User: The target is the DUF448 domain-containing protein from Helicobacter pametensis.

Target sequence: MADFEKMHSLASAKSIRMCVVCRNRFVQKDLLRLSMRGDGLKVFDGYGRSFYLCPECLKNPKSEDRLAKIKKFDAQARHQMKEIIVLWESRSRNLLQS

Starting minibinder: QDEIADKLLDLLQETKDKKILLEIVEKIFKLRPDASTLEEILNILIAKGKNEEKFEKIKKKYRKYFEKGEEPPYDEALKDIKEVLQ

A model of the two together, with the target as the first chain:
């Protein structure tokens, strides 16, 4: 079990995905994973079509407008995006302090 | 089934057998027919180092769709990839 989990974790650590805004490639675990569902924009919880944002694009205020254009955000999704950024930045700080 | 498509992208990255590559690409598109998935598939195929120039040409052919996040003609894109993978 422990060896399988190590092998699975290493494969996940090598997983490369693209940020939807800048289209640069990053290790998957370094990206924020989101989904756009019928009830709006959410941090990916296992359901819906996911996409990724890198930390640089999350900090860039122009990224919200570009993402909104690409994914056709309404006002609710734009509001949810702002909330998600705040939560994600807070979570990232906590991980660095541990 | 987004998690299945996500795992298939990892499998595509790790697979060496070219017969299986096309099957994986087709399965991914069945689950995720969108522009970012097509671009990620092409990036993976280019990174393998085999036929990279041909895959780069395909990526350039559909660049407008990738930049706008619009849906490319998926049947045409899959045909282009199949011709390279055989």
């Amino acid at each position: 079990m422990a060896d399988f989990e190590k092998m699975h974790s290493l494969a996940s650590a090598k997983s490369i995905r693209m940020c939807v805004v800048c289209r640069n490639r990053f290790v998957q675990k370094d990206l924020l994973r989101l989904s756009m569902r019928g009830d709006g924009l959410k941090v990916f919880d296992g359901y819906g079509r996911s996409f990724y944002l890198c930390p640089e694009c999350l900090k860039n205020p122009k990224s919200e407008d570009r993402l909104a254009k690409i994914k056709k955000f309404d006002a609710q999704a734009r509001h949810q995006m702002k909330e998600i950024i705040v939560l994600w930045e807070s979570r990232s700080r906590n991980l660095l302090q541990s | 089934q987004d998690e299945i498509a996500d795992k298939l992208l990892d499998l595509l990255q790790e697979t060496k057998d070219k017969k299986i590559l096309l099957e994986i690409v087709e399965k991914i598109f069945k689950l995720r027919p969108d522009a970012s998935t097509l671009e990620e598939i092409l990036n993976i195929l280019i990174a393998k180092g085999k036929n990279e120039e041909k895959f780069e040409k395909i990526k350039k052919k559909y660049r407008k769709y990738f930049e706008k996040g619009e849906e490319p003609p998926y049947d045409e894109a899959l045909k282009d990839i199949k011709e390279v993978l055989q």

Model: The structures and outcomes here all come from a prediction model, with no binding measured.

User: The first step mutates the binder from E to P at position 14 and F to W at position 66. How does it fare against the target compared with the starting reference?

Model: It is predicted to fare worse, so the start remains the reference. The binder's E14 only grazes target A11, as its F66 does target R23, and the variant cannot be placed reliably. Proline may disturb helix 1, or tryptophan may be too bulky, but the two effects cannot be separated.

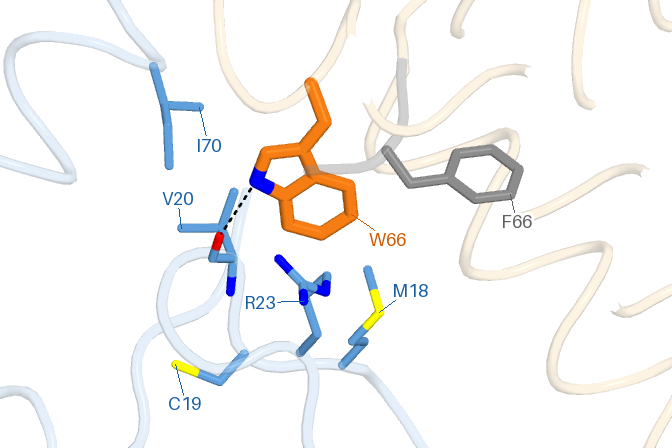
F to W at position 66 near target M18, V20, R23 and I70, with the old side chain gray, the new one orange and target residues blue. Here and below, any dashes link polar atoms that lie close in one sampled model; the text goes by what most predictions agree on, which may be fewer bonds.

User: Good or bad for binding: D to E at position 10 with F to W at position 66?

Model: Very bad, by prediction. Binder D10 hydrogen-bonds to target S15 and forms a salt bridge with target R17, whereas the variant has no dependable pose. Glutamate keeps the charge but may overshoot those partners, though the tryptophan could also be responsible.

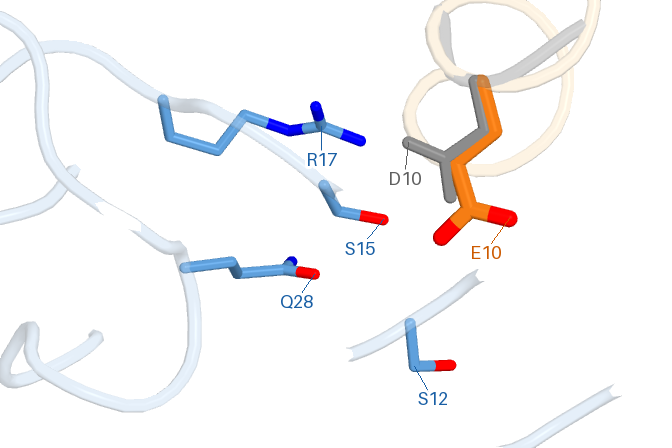
D to E at position 10, laid onto the reference pose near target S15 and R17.

User: Tell me whether S to M at position 36 with N to Q at position 43 leaves binding better or worse than the reference.

Model: Better, in the model, and this becomes the reference. Binder position 36 trades a hydrogen bond to target R49 for packing against target V20 and F51, a hydrophobic patch that plausibly suits methionine. Binder Q43 keeps the contact with target R25 and also reaches M18 and the backbone of R23. The backbone hydrogen bond from binder E67 to target R66 is lost. Either mutation could supply the gain.

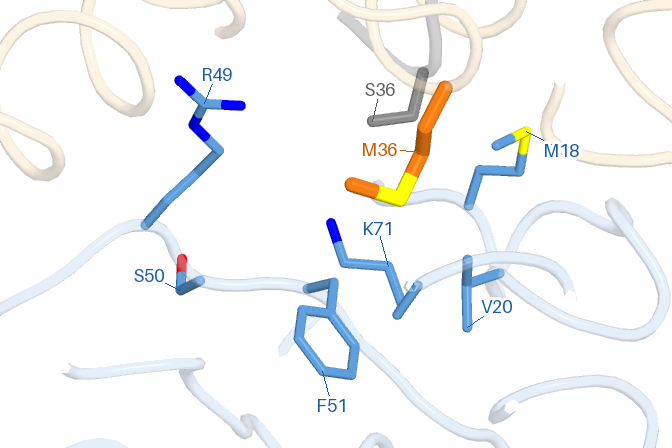
S to M at position 36 near target V20, R49 and F51.

User: How would E to K at position 3 with E to R at position 40 change the interaction?

Model: It is expected to weaken it greatly. Binder E3 pairs with target R33, while binder E40 rests against target R17 and M18 and hydrogen-bonds to the M18 backbone. No reliable pose emerges for the variant, probably because two new positive charges face an arginine-rich surface.

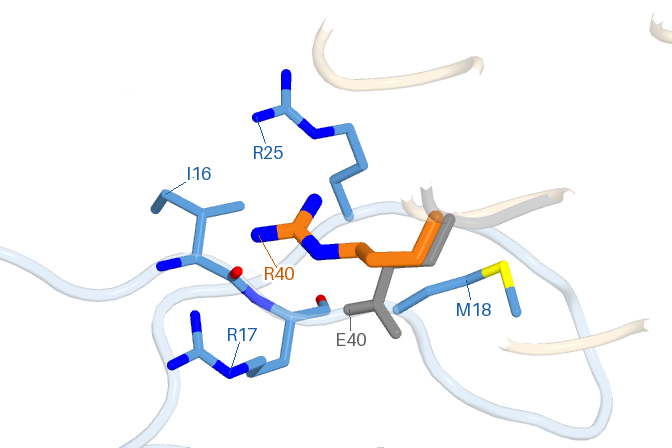
E to R at position 40, laid onto the reference pose near target R17, M18 and R25.

User: Is the binder improved by E to Q at position 40 alone?

Model: It appears not; predicted binding worsens. Glutamine still touches target M18 but loses the hydrogen bond to its backbone and the contact with target R17. New contacts from binder R63 and F66 do not compensate. Since the size hardly changes, the carboxylate itself seems to matter.

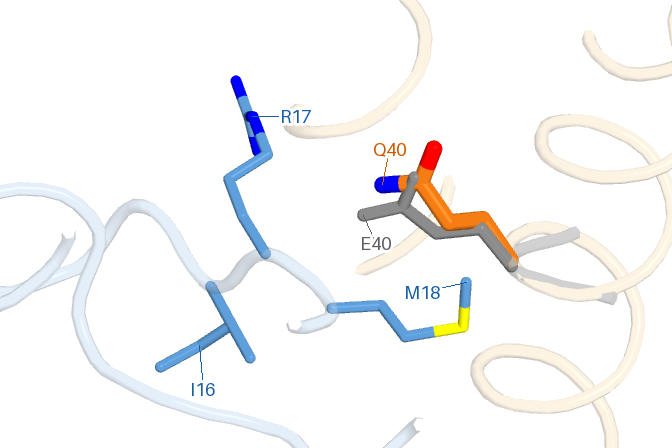
E to Q at position 40 near target I16, R17 and M18.

User: How does a variant with E to K at position 14 and R to Q at position 32 fare against the reference?

Model: It fares far worse in the prediction, with no trustworthy placement. Binder E14 has no steady partner, and binder R32 sits near the like-charged target R33, so removing that arginine might have seemed helpful. The contacts do not explain this result.

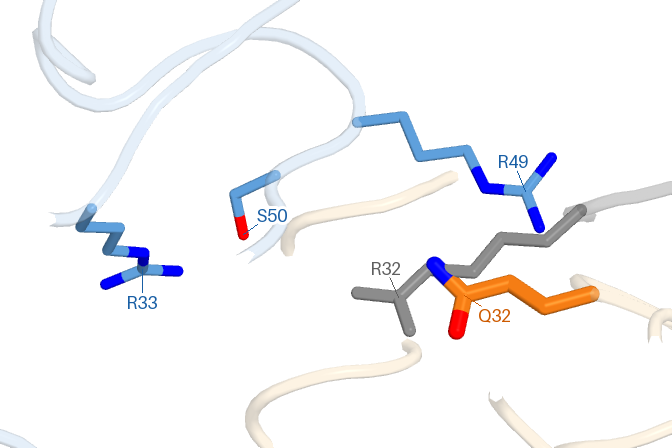
R to Q at position 32 near target R33, R49 and S50.

User: Good or bad for binding: E to D at position 67?

Model: Very good, according to the model, and it is carried into the reference. Binder E67 only brushes target R23, R66 and I70, whereas D67 forms a salt bridge with R66. Binder R63 and F66 also settle against target R23 and I70 respectively, though binder D6 loses a hydrogen bond to target Q28. The shorter acid may let helix 4 sit more snugly.

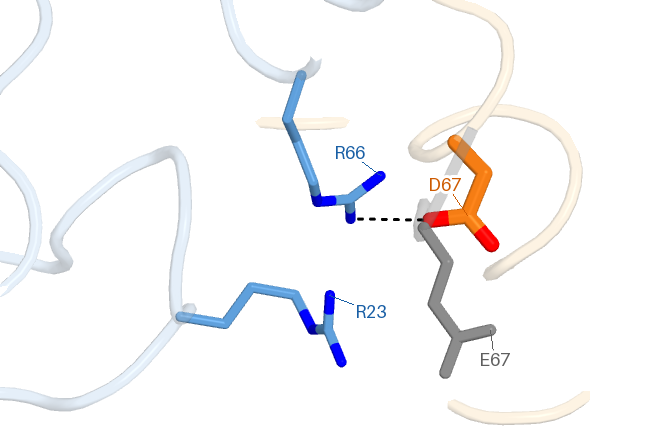
E to D at position 67 near target R23 and R66.

User: Does D to N at position 6 with M to I at position 36 leave binding better or worse?

Model: Neither; predicted binding looks about equal, and the reference stays. Binder N6 keeps its backbone hydrogen bond to target R17 but loses salt bridges to target R17 and R33 and a hydrogen bond to Y52. Binder I36 still meets target V20, exchanging F51 and K71 for R49 and I70. A new salt bridge from binder E40 to target R49 may offset the losses.

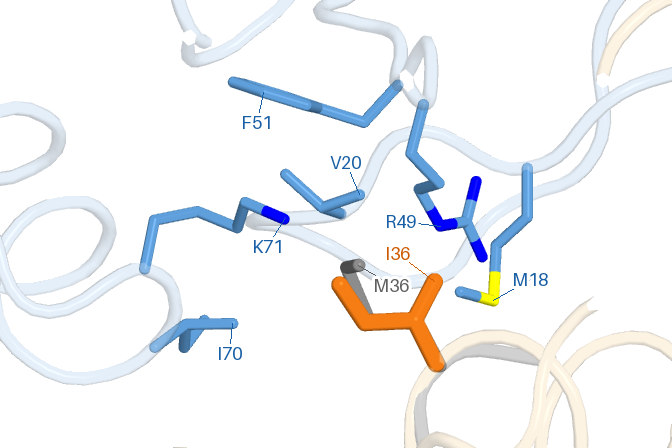
M to I at position 36 near target V20, R49, F51 and I70.

User: How would M to I at position 36 with E to I at position 40 change the interaction?

Model: It would weaken it sharply, the model suggests, leaving no credible pose. In the reference, binder M36 lies against target V20, F51 and K71, and binder E40 hydrogen-bonds to the target M18 backbone, which an isoleucine side chain cannot do. Isoleucine at 36 is tolerated in the previous step, so position 40 is the likelier cause.

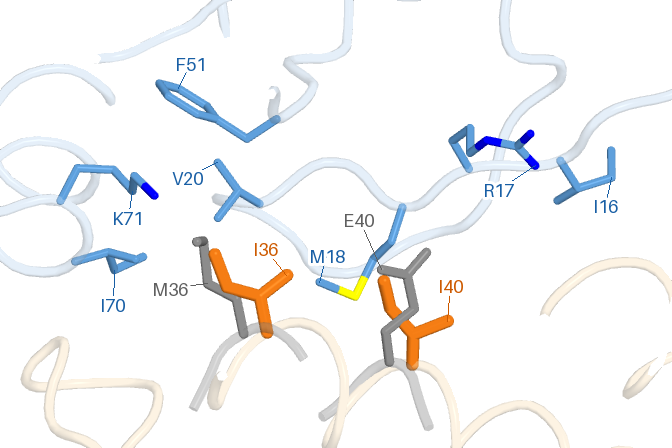
M to I at position 36 and E to I at position 40 near target R17, M18, V20 and F51.

User: Is the binder improved by D to S at position 2 with D to W at position 10?

Model: It appears not; computed binding is far worse and the pose is uncertain. Binder D2 pairs with target R33 and hydrogen-bonds to S50, while binder D10 engages target S15 and R17. Removing both acids probably loosens helix 1, and tryptophan may add crowding.

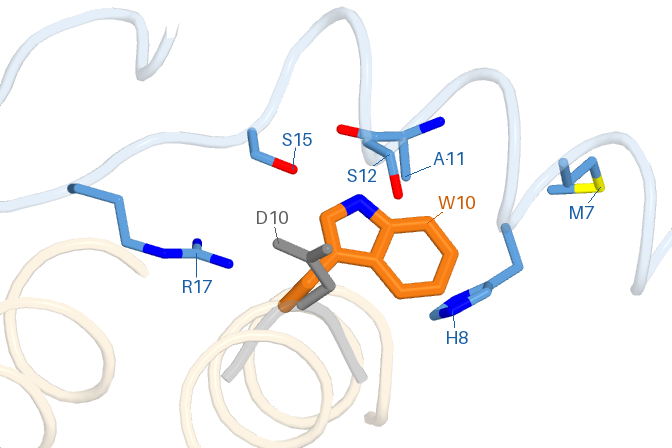
D to W at position 10, laid onto the reference pose near target A11, S12, S15 and R17.

User: Briefly, how does D to E at position 34 fare compared with the reference?

Model: It is predicted to fare far worse. Either acid in this binder loop forms a salt bridge with target R49, but with glutamate, binder M36 leaves target F51 and K71 and meets M18. The extra methylene may shift the neighbouring helix, at a cost that new polar contacts from helix 1 do not repay.

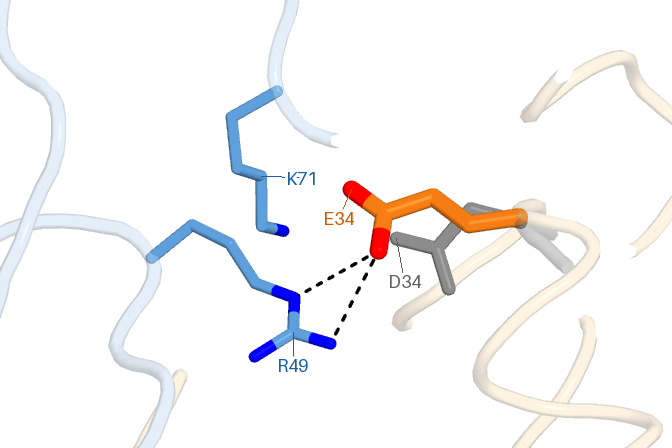
D to E at position 34 near target R49 and K71.

User: Good or bad for binding: K to N at position 68?

Model: Neither good nor bad, as modelled, so the reference is unchanged. The backbone hydrogen bond from binder K68 to target K72 gives way to a hydrogen bond from N68 to target K69, and binder D6 loses its bond to target Y52. It looks like a roughly even trade.

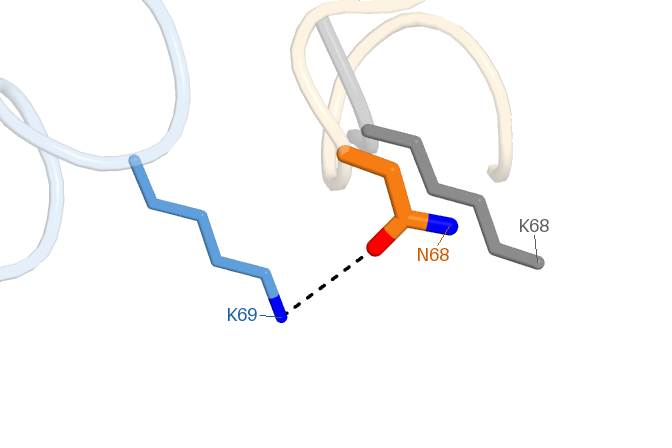
K to N at position 68 near target K69.

User: Tell me whether L to I at position 9 with A to E at position 47 leaves binding better or worse.

Model: Better, by prediction, and both mutations join the reference. Binder I9 leans on target R17 just as leucine does. Binder A47 scarcely reaches target R25, whereas E47 lies along it and forms a salt bridge. Binder E40 and I44 also engage that arginine, while binder D2 loses its bonds to target R33 and S50. Surrounding R25 is the likelier benefit, although neither mutation is isolated.

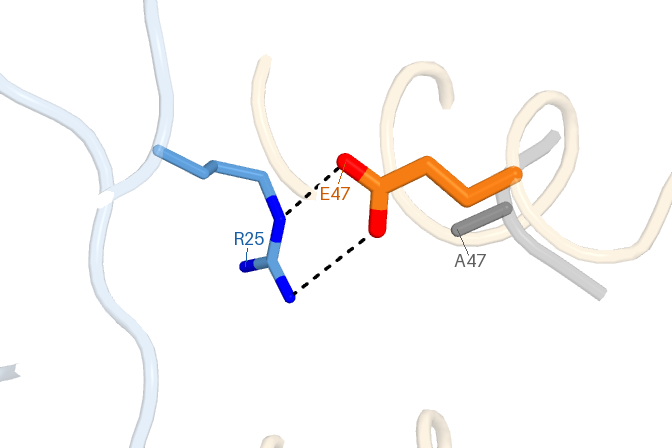
A to E at position 47 near target R25.

User: How would D to E at position 34 with R to Q at position 63 change the interaction?

Model: It is expected to weaken it severely. Binder D34 pairs with target R49, and binder R63 rests against target R23 despite their like charges. The variant cannot be placed with confidence. Glutamate at 34 is already harmful alone in the model, so this says little about position 63.

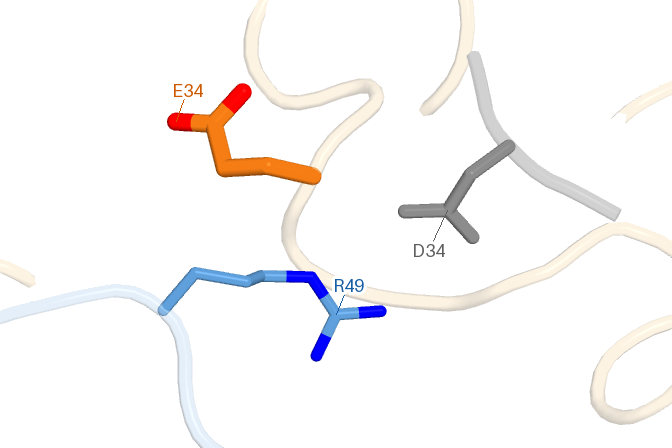
D to E at position 34, laid onto the reference pose near target R49.

User: Is the current reference improved by K to N at position 68?

Model: It appears not; predicted binding hardly changes, and lysine stays. Here binder K68 only skims target K69 and K72, while N68 makes a backbone hydrogen bond to K72. This side chain again seems to matter little.

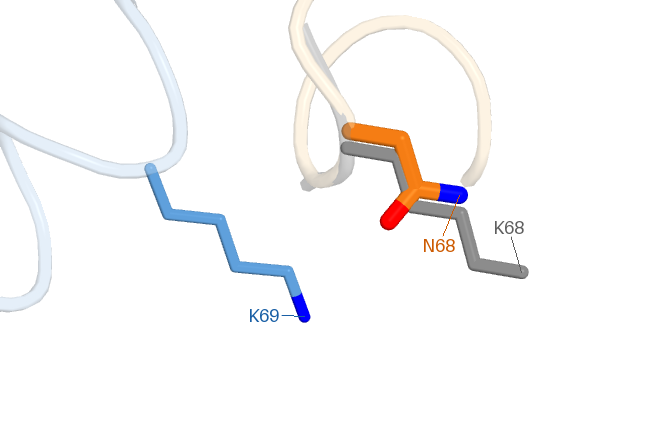
K to N at position 68 beside target K69.

User: How does R to F at position 32 with R to Q at position 63 fare against the reference?

Model: It fares far worse in the model. Binder F32 still lies against target R49, without the like charge, but binder Q63 nearly loses touch with target R23. Binder F66 also comes away from target M18, V20 and R23. That lost packing may outweigh the salt bridges binder D2 gains, though neither mutation can be singled out.

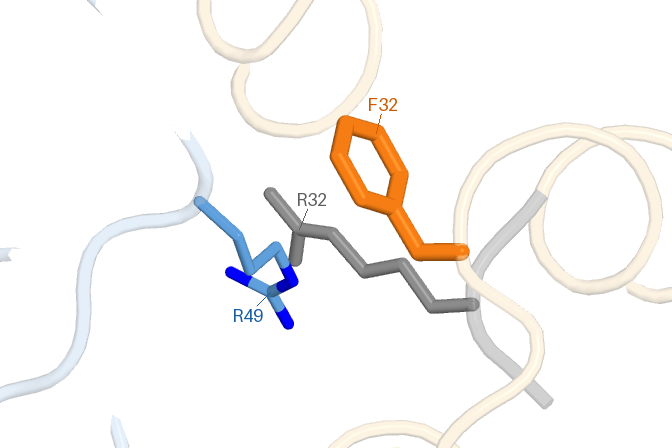
R to F at position 32 near target R49.

User: Good or bad for binding: A to L at position 5 with D to E at position 34?

Model: Very bad, the prediction says. Binder position 5 makes no steady target contact either way. The acid at 34 switches from target R49 to K71, and binder M36 again leaves target F51 for M18. This echoes the single mutation and suggests the loop needs the shorter acid.

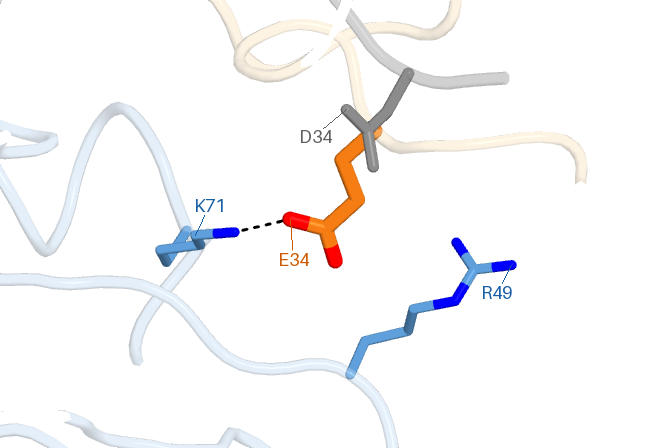
D to E at position 34 near target R49 and K71, with the old binder laid onto the new pose.

User: Does E to K at position 39 with F to V at position 66 leave binding better or worse?

Model: Far worse, as computed, with no reliable pose. Binder E39 touches target M18 and pairs with R23, and binder F66 covers target M18, V20, R23 and I70. Lysine probably repels that arginine, and valine may be too small to span the patch.

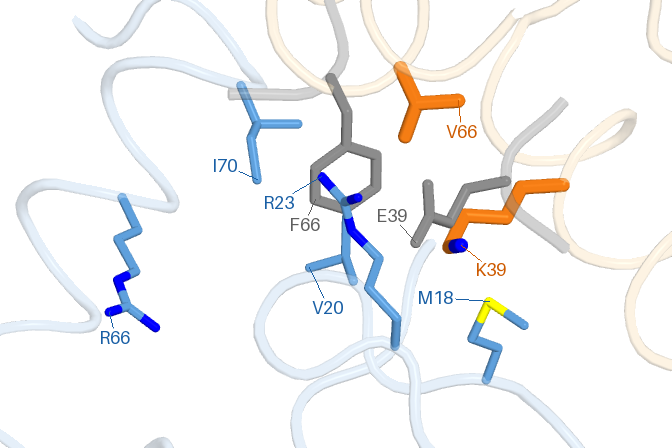
F to V at position 66 and E to K at position 39 near target M18, V20, R23 and I70.

User: How would I to V at position 9 with R to N at position 32 change the interaction?

Model: It is predicted to weaken it greatly. Binder V9 still touches target R17. Binder N32 replaces the arginine's packing against target R49 with a backbone hydrogen bond, and binder T37 loses its own bond to R49. Disturbing that cluster may be the cost, despite new contacts elsewhere, but the smaller valine could contribute.

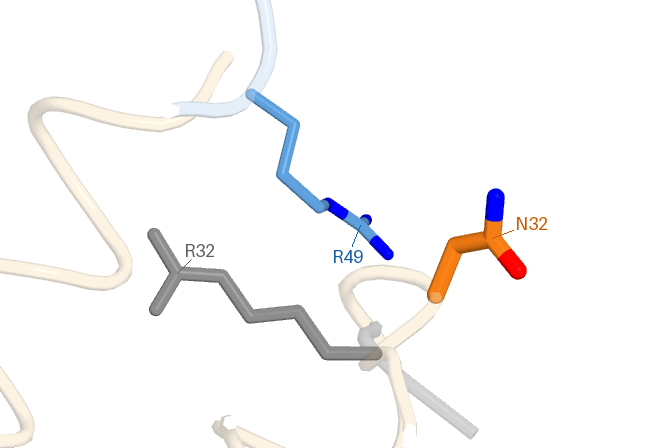
R to N at position 32 near target R49.

User: Which design is best overall, and what does this target want from a binder?

Model: The best carries L to I at position 9, S to M at position 36, N to Q at position 43, A to E at position 47 and E to D at position 67. It is predicted to bind far better than the start, with a confidently modelled interface.

Its sequence: QDEIADKLIDLLQETKDKKILLEIVEKIFKLRPDAMTLEEILQILIEKGKNEEKFEKIKKKYRKYFDKGEEPPYDEALKDIKEVLQ

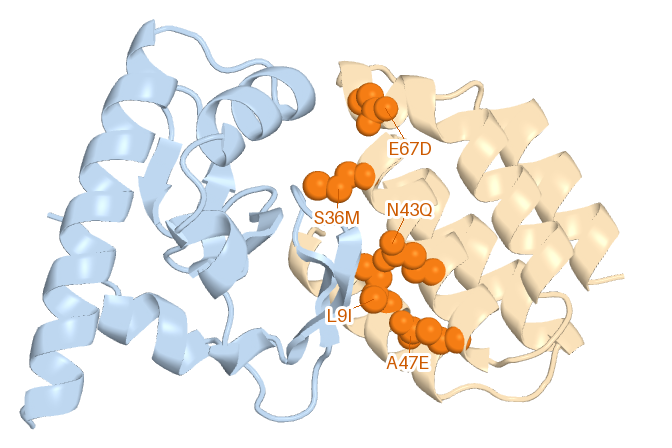
The whole final complex, with the target pale blue, the binder pale orange and side chains that differ from the start as orange spheres.

The predictions favor acids placed to meet the target's arginines: binder D6 with target R17 and R33, D10 with R17, D34 with R49, E39 with R23, E40 and E47 with R25, and D67 with R66. Length matters as well as charge, since aspartate does much better than glutamate at both 34 and 67. At 40, glutamate bonds to the target M18 backbone and beats glutamine.

They also favor hydrophobic cover over target M18, V20, F51 and I70, supplied by binder M36 and F66, with binder Q43 bonding to the target R23 backbone and T37 to target R49. Binder position 68 accepts lysine or asparagine.

The predictions argue against turning the binder's interface acids into bases or lengthening its D34. Every variant replacing binder D10, R32, R63 or F66 also fares worse, though always alongside another mutation, so the case for keeping each is less direct. An arginine near a target arginine is not necessarily a flaw, as its packing may be worth keeping.